The target was a helix-turn-helix domain-containing protein from Betaproteobacteria, possibly one domain of it: MTKSFTPPGQMHLAGVPLPSLAPFNTDNQRELRIIRALATGARTREELDSIAGASNVPDAIAALRRKGLEIPAHREPVVDRDREVVYRGRYRFTDLDLIRTRHLWESA

The starting binder was a nanobody, numbered here sequentially along its chain: QVQLVQSGGGLVQAGGSLRLSCAASVRASRILFMGWYRQAPGKQRELVADINIVGEINYADSGKGRFTISRDNAKNTVYLQMNRLKPEDTAVYYCHARLRGGSGVDAWGQGTQVTVSS

Modelled complex:
Amino acid sequence: MTKSFTPPGQMHLAGVPLPSLAPFNTDNQRELRIIRALATGARTREELDSIAGASNVPDAIAALRRKGLEIPAHREPVVDRDREVVYRGRYRFTDLDLIRTRHLWESA
Amino acid sequence: QVQLVQSGGGLVQAGGSLRLSCAASVRASRILFMGWYRQAPGKQRELVADINIVGEINYADSGKGRFTISRDNAKNTVYLQMNRLKPEDTAVYYCHARLRGGSGVDAWGQGTQVTVSS
């Protein structure tokens, strides 16, 4: 799939101002695998390790954030097998993250 | 549950035109991307064109200059005008929508056959 992307002006979507929609780019294969995984849903660190085949997912997430993706994490308490409360985080793409990365997860 | 209802398509001679329509069961403000994919026999499904929630349009190279996508937000409907059709445009065309919210959930239309005879 080939895409042509016209650089956006700032646009109001349903009356809400939006930040820049400039396409995100990376040549890093680990980052691309993480992007494709997050495009299909929120993922735990462990799921990203498995899906992306990467040994340093936190470093890759940090790099993506420095390059301008938001990638919020949501933490939730869970009870482990020893009845202790532990916290498990999930990374996700925002709508803007999805728009900016669209060309990377829709084609090979 | 989002439903996409397609209309249009059919058989046309090379050089002809067709217009496809796709109506969504949800408001346009809930749709992040909406547009069209196609799949010819023995080939992978490919993007044809889409419109994102801020109105930016993307065209695949294969139809660029011949295809025009447009949207009527009041009707939650997108249209694909296909001009100067070629036999290689023959495929099943699928409407596609991705909803807001980061869930990764896609909706697909039922598909419509477009056949371009030489």

The site centered on the target's helical stretch from Asp95 to Arg102. The binder laid CDR1 along it, reached toward a hydrophobic loop around target Leu13 with CDR2, and placed CDR3 by target Ala39 and Asp95. All structures and outcomes here were computed, by predicting each complex and scoring its interface, and none was measured. Each mutant was made from the baseline, the best design up to that point.

The first mutant was L32R/I57L. Binder Leu32 rested against target Asp95, Leu98 and Ile99, while binder Ile57 had no steady contact. The pair scored far below the baseline and could not be placed reliably. Arginine probably suited this largely hydrophobic patch poorly, despite the nearby aspartate.

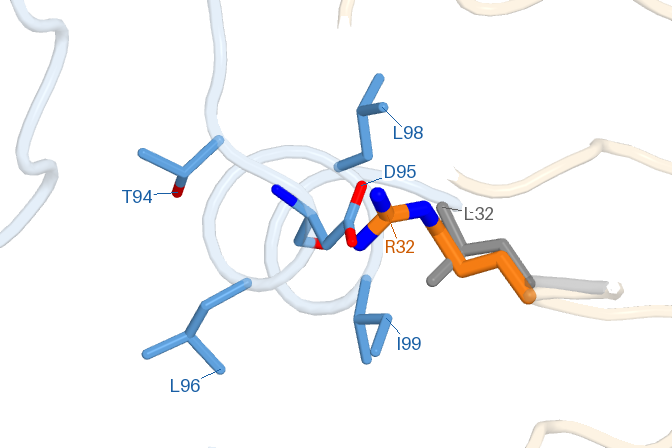
L32R overlaid on the baseline pose by target Asp95, Leu98 and Ile99, with the old side chain gray, the new orange and the target blue. Each close-up shows one of several predicted models, with close polar atoms joined by dashes; some don't hold up in repeat predictions, and the text doesn't count them.

G102Q/G104Y added side chains to CDR3, where Gly102 grazed target Gly41, Ala42, Phe93, Asp95 and Leu98, and Gly104 brushed target Ala39 to Gly41. The result was a predicted loss, with an uncertain pose. Either mutation might have crowded the site or reshaped the loop.

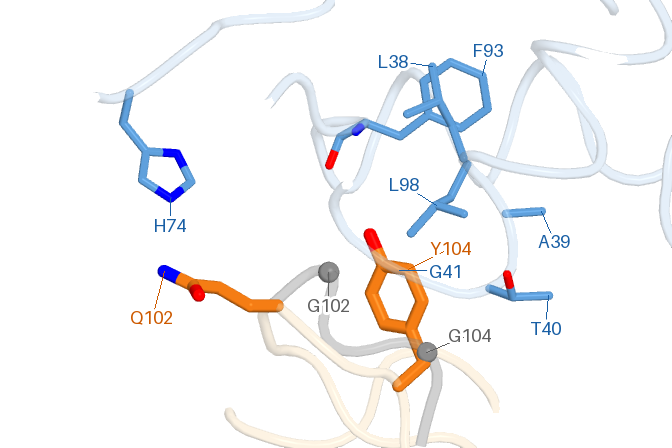
G102Q/G104Y near target Leu38 to Gly41, Phe93 and Leu98.

I53Q/R100E replaced binder Ile53, which touched target Leu13, and binder Arg100, which formed a salt bridge with target Asp95. The modelled interface deteriorated sharply, leaving no dependable pose. Lost hydrophobic contact and repulsion between carboxylates were both plausible causes.

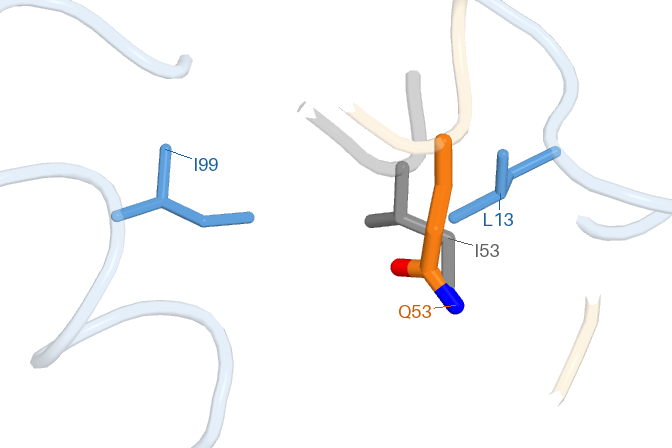
I53Q overlaid on the baseline pose beside target Leu13 and Ile99.

R98A/G104T changed binder Arg98, which hydrogen-bonded to the backbone of target Ala39, and binder Gly104, which skimmed the same residue. This was computed to be very unfavorable, and the binder's position became unclear. Alanine could not keep that bond, though threonine may also have contributed.

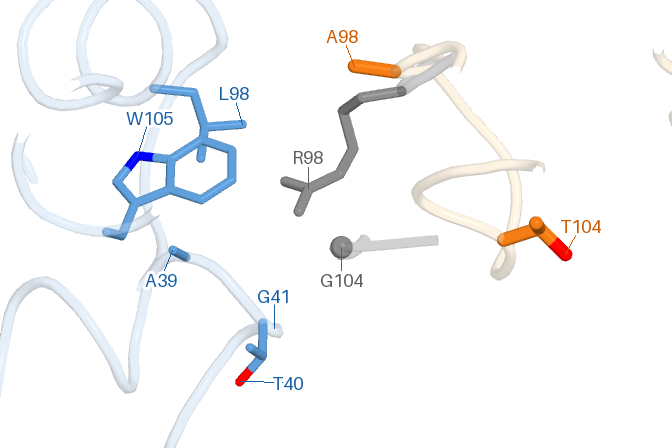
R98A/G104T on the baseline pose near target Ala39, Thr40 and Gly41.

In CDR1, S29F/F33L altered Ser29, which had no regular partner, and Phe33, which lay against target Ile99, Arg102 and Trp105. The mutations were predicted to weaken binding greatly. No reliable complex emerged, perhaps because leucine lacked the ring's broad packing face.

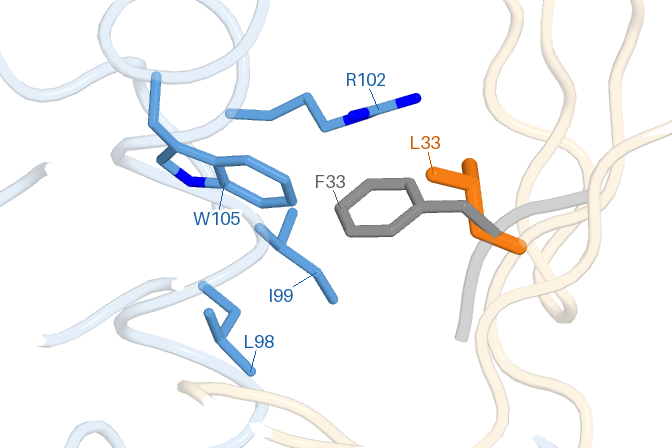
F33L on the baseline pose among target Ile99, Arg102 and Trp105.

S29L/R98M revisited the binder's unengaged Ser29 and its Arg98, the partner of target Ala39. A large predicted loss followed, without a settled pose. Methionine has much of arginine's length but cannot donate a side-chain hydrogen bond, so length alone may have been insufficient.

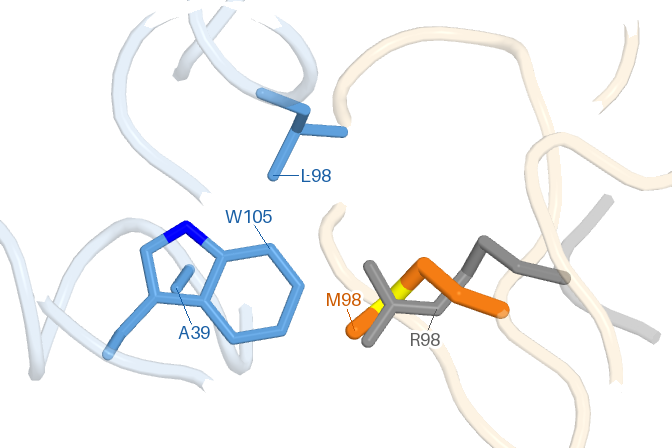
R98M beside target Ala39, Leu98 and Trp105.

D50Y/E56L replaced acidic residues in CDR2: Asp50, salt-bridged to target Arg102, and Glu56, lying against target Phe5 and Leu21. The mutant scored far below the baseline, and its placement was doubtful. Exchanging the arginine's countercharge for a bulky ring was a likely cost, though it was not tested alone.

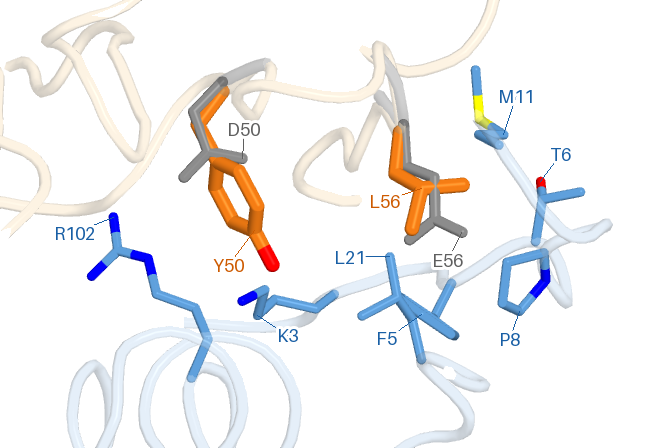
D50Y/E56L on the baseline pose with target Phe5, Leu21 and Arg102.

S29W/I53W put tryptophans at binder Ser29, which lacked a steady contact, and Ile53, which leaned on target Leu13. The combination was computed to be strongly unfavorable and gave no trustworthy pose. An indole may have been too large for the space isoleucine occupied.

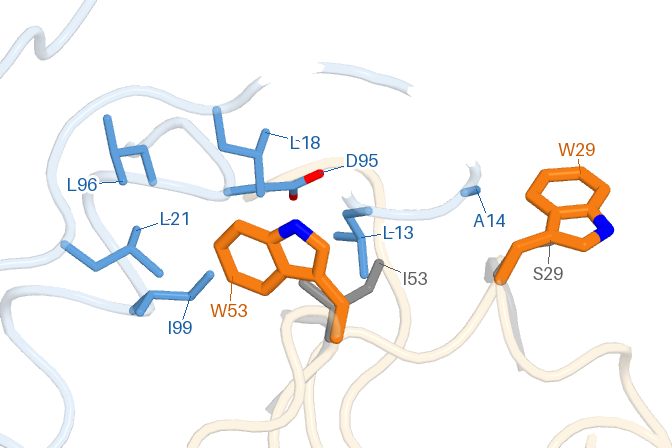
S29W/I53W on the baseline pose near target Leu13, Leu18, Asp95 and Ile99.

V54Q/G102T changed binder Val54, nestled among target Met11, Leu13, Leu18 and Leu21, and binder Gly102, close to target Phe93 and Asp95. The predicted loss was large and the new contacts uncertain. A polar amide in a hydrophobic cluster, or a branched residue in a tight loop, could have explained it.

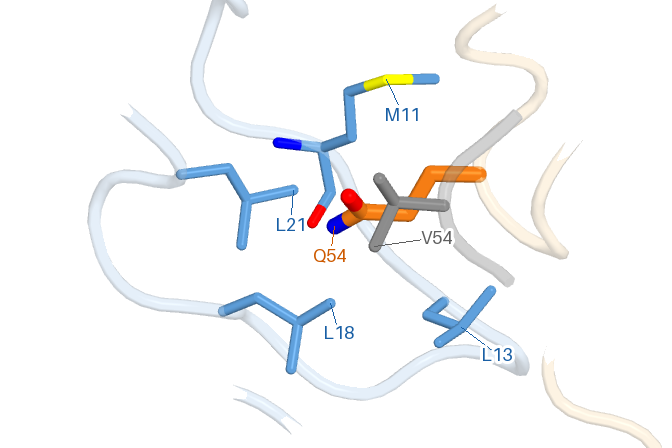
V54Q on the baseline pose among target Met11, Leu13, Leu18 and Leu21.

E56N/G104R shortened binder Glu56, next to target Phe5 and Leu21, and enlarged binder Gly104, beside target Ala39 to Gly41. The modelled interface deteriorated severely. With no firm pose, the contacts offered no explanation, although both mutations made the binder more positive.

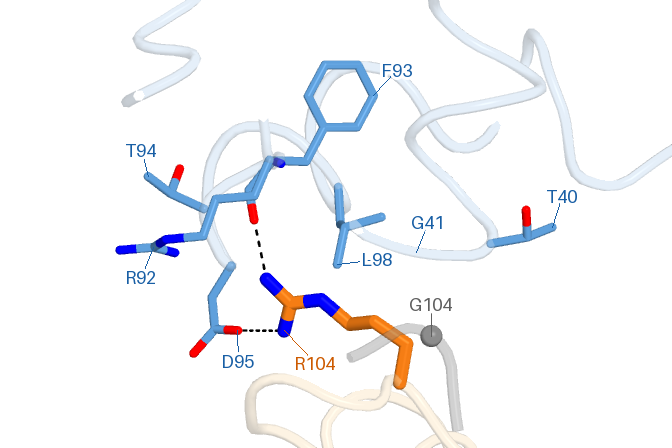
G104R near target Thr40, Gly41, Arg92 and Asp95.

G101R/G102D put charges at binder Gly101, whose backbone hydrogen-bonded to target Asp95, and at Gly102, which grazed that aspartate. It scored below the baseline and had no well-defined pose. The loop may have needed backbone angles that glycine adopts most easily.

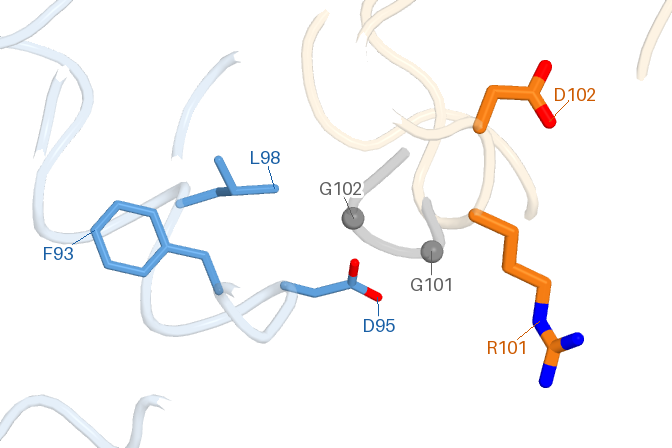
G101R/G102D on the baseline pose by target Phe93, Asp95 and Leu98.

F33Q/E56M replaced the binder's ring against target Ile99, Arg102 and Trp105, and its glutamate by target Phe5 and Leu21. Binding was predicted to weaken substantially, and no clear arrangement appeared. Glutamine was probably a poor substitute for aromatic packing, while methionine's share remained unknown.

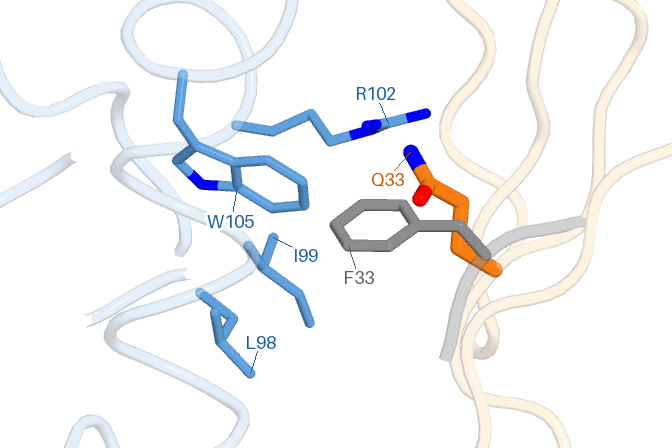
F33Q on the baseline pose facing target Ile99, Arg102 and Trp105.

F33Y/G102L added a hydroxyl to that same binder ring and a side chain to binder Gly102, near target Phe93 and Asp95. This scored far below the baseline, with the pose unresolved. Burying the hydroxyl may have been costly, but every mutant replacing Gly102 had also lost ground.

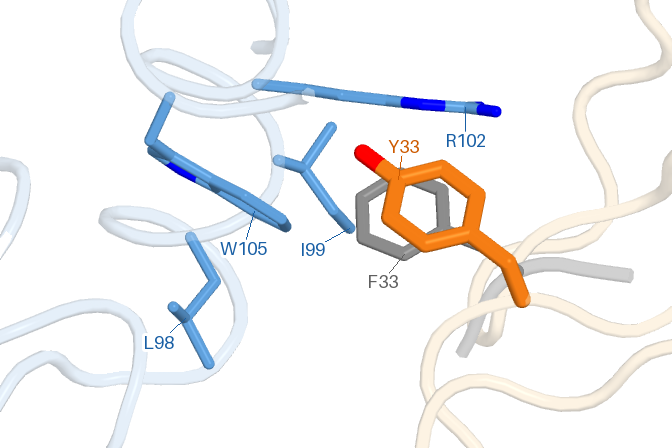
F33Y among target Leu98, Ile99, Arg102 and Trp105.

N58L/G104Y changed binder Asn58, in slight contact with target Phe5, and binder Gly104, which brushed target Ala39 to Gly41. The modelled interface improved greatly, and the mutant became the baseline. Binder Leu58 now packed against target Arg102 and His103. Binder Tyr104 lay along target Leu38 to Ala42 and hydrogen-bonded to the backbones of Leu38 and Phe93. Nearby, the backbone of binder Gly102 gained hydrogen bonds to target Arg92 and Asp95, while binder Arg100 lost its packing and salt bridge with Asp95.

The tyrosine plausibly anchored CDR3 between separate target segments while the leucine extended the packing on the helix, though neither could take sole credit. Since G104Y had also appeared in the unfavorable G102Q/G104Y, it apparently needed Gly102 preserved, Leu58 alongside it, or both.

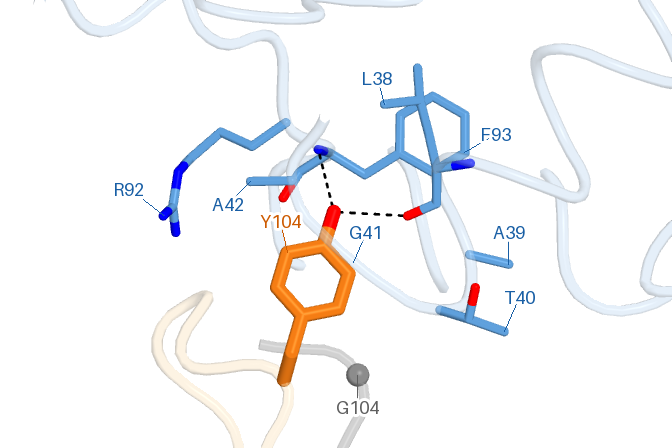
G104Y beside target Leu38 to Ala42, Arg92 and Phe93.

L32I/Y104F moved the branch point of binder Leu32, against target Asp95, Leu98 and Ile99, and removed the hydroxyl of binder Tyr104, the residue bonded to target Leu38 and Phe93. The predicted loss against the new baseline was large, and the pose became unreliable. The hydroxyl may have been important for anchoring the ring, although isoleucine could also have fitted the helix poorly.

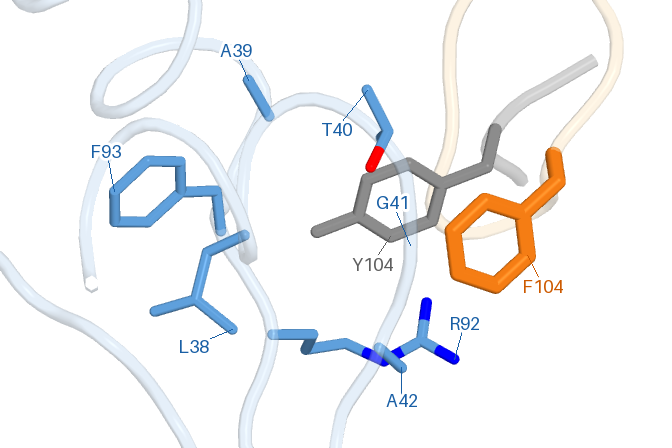
Y104F on the baseline pose by target Leu38 to Ala42 and Phe93.

G55F/G101K replaced binder Gly55, which had no consistent contact, and Gly101, whose backbone bonded to target Asp95. It was computed to be highly unfavorable, with no secure placement. As with G101R/G102D, a distorted CDR3 was plausible, but phenylalanine might equally have disturbed CDR2.

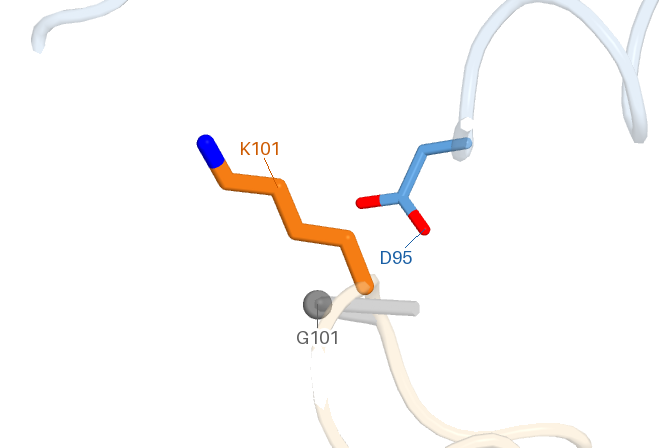
G101K on the baseline pose next to target Asp95.

R27P/R100A removed binder Arg27, which had no steady partner, and Arg100, which by now only grazed target Asp95. The mutant scored above the baseline, and both mutations were kept. Binder Pro27 likewise made no steady contact and Ala100 only skimmed the aspartate, so the contacts did not explain the gain. Proline may have stiffened CDR1, and Arg100 was probably dispensable once its salt bridge had gone.

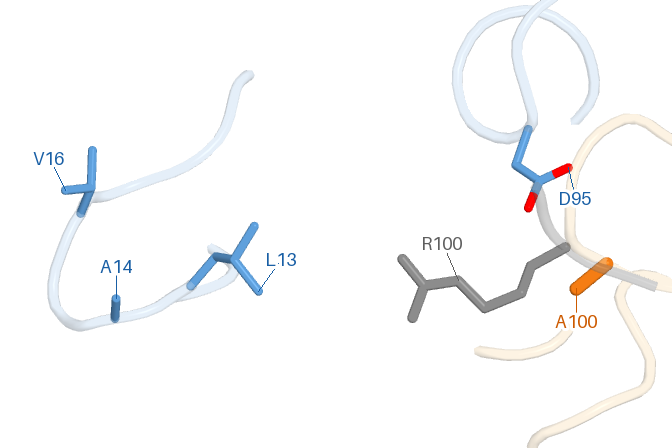
R100A with target Leu13, Ala14, Val16 and Asp95.

The best design carried R27P/N58L/R100A/G104Y, had a confidently predicted interface and scored far above the start: QVQLVQSGGGLVQAGGSLRLSCAASVPASRILFMGWYRQAPGKQRELVADINIVGEILYADSGKGRFTISRDNAKNTVYLQMNRLKPEDTAVYYCHARLAGGSYVDAWGQGTQVTVSS

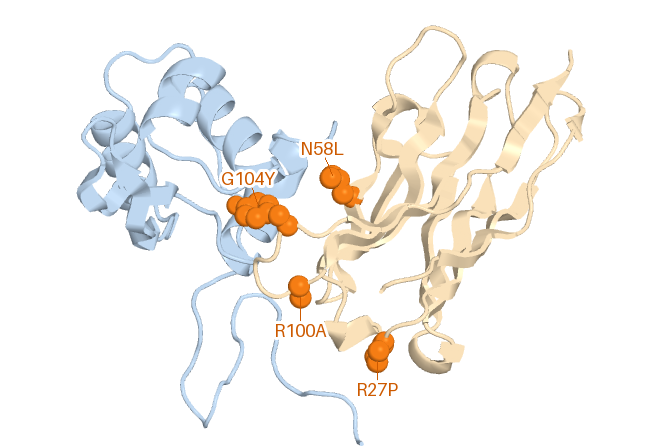
The whole final complex, with the target pale blue, the binder pale orange and the mutated side chains as orange spheres.

The predictions favored a binder that covered the target's helix with hydrophobic side chains: Leu32 on target Leu98 and Ile99, Phe33 on those residues and on Arg102 and Trp105, and Leu58 on target Arg102 and His103. Target Arg102 was a hub, also receiving a salt bridge from binder Asp50, a hydrogen bond from binder Tyr37 and packing from binder Leu47. In CDR3, they favored side chains that could hydrogen-bond to the target's backbone, with Arg98 reaching target Ala39 and Tyr104 bridging target Leu38 and Phe93. Glycines at binder positions 101 and 102 let the loop's own backbone meet target Arg92 and Asp95, while position 100 needed no charge in the final design.

The predictions disfavored mutants that replaced those glycines, removed the binder's Asp50 charge, Arg98 side chain or Tyr104 hydroxyl, or altered its Leu32 or Phe33, even conservatively. Because the mutations came in pairs, each of these single-position preferences remained an inference.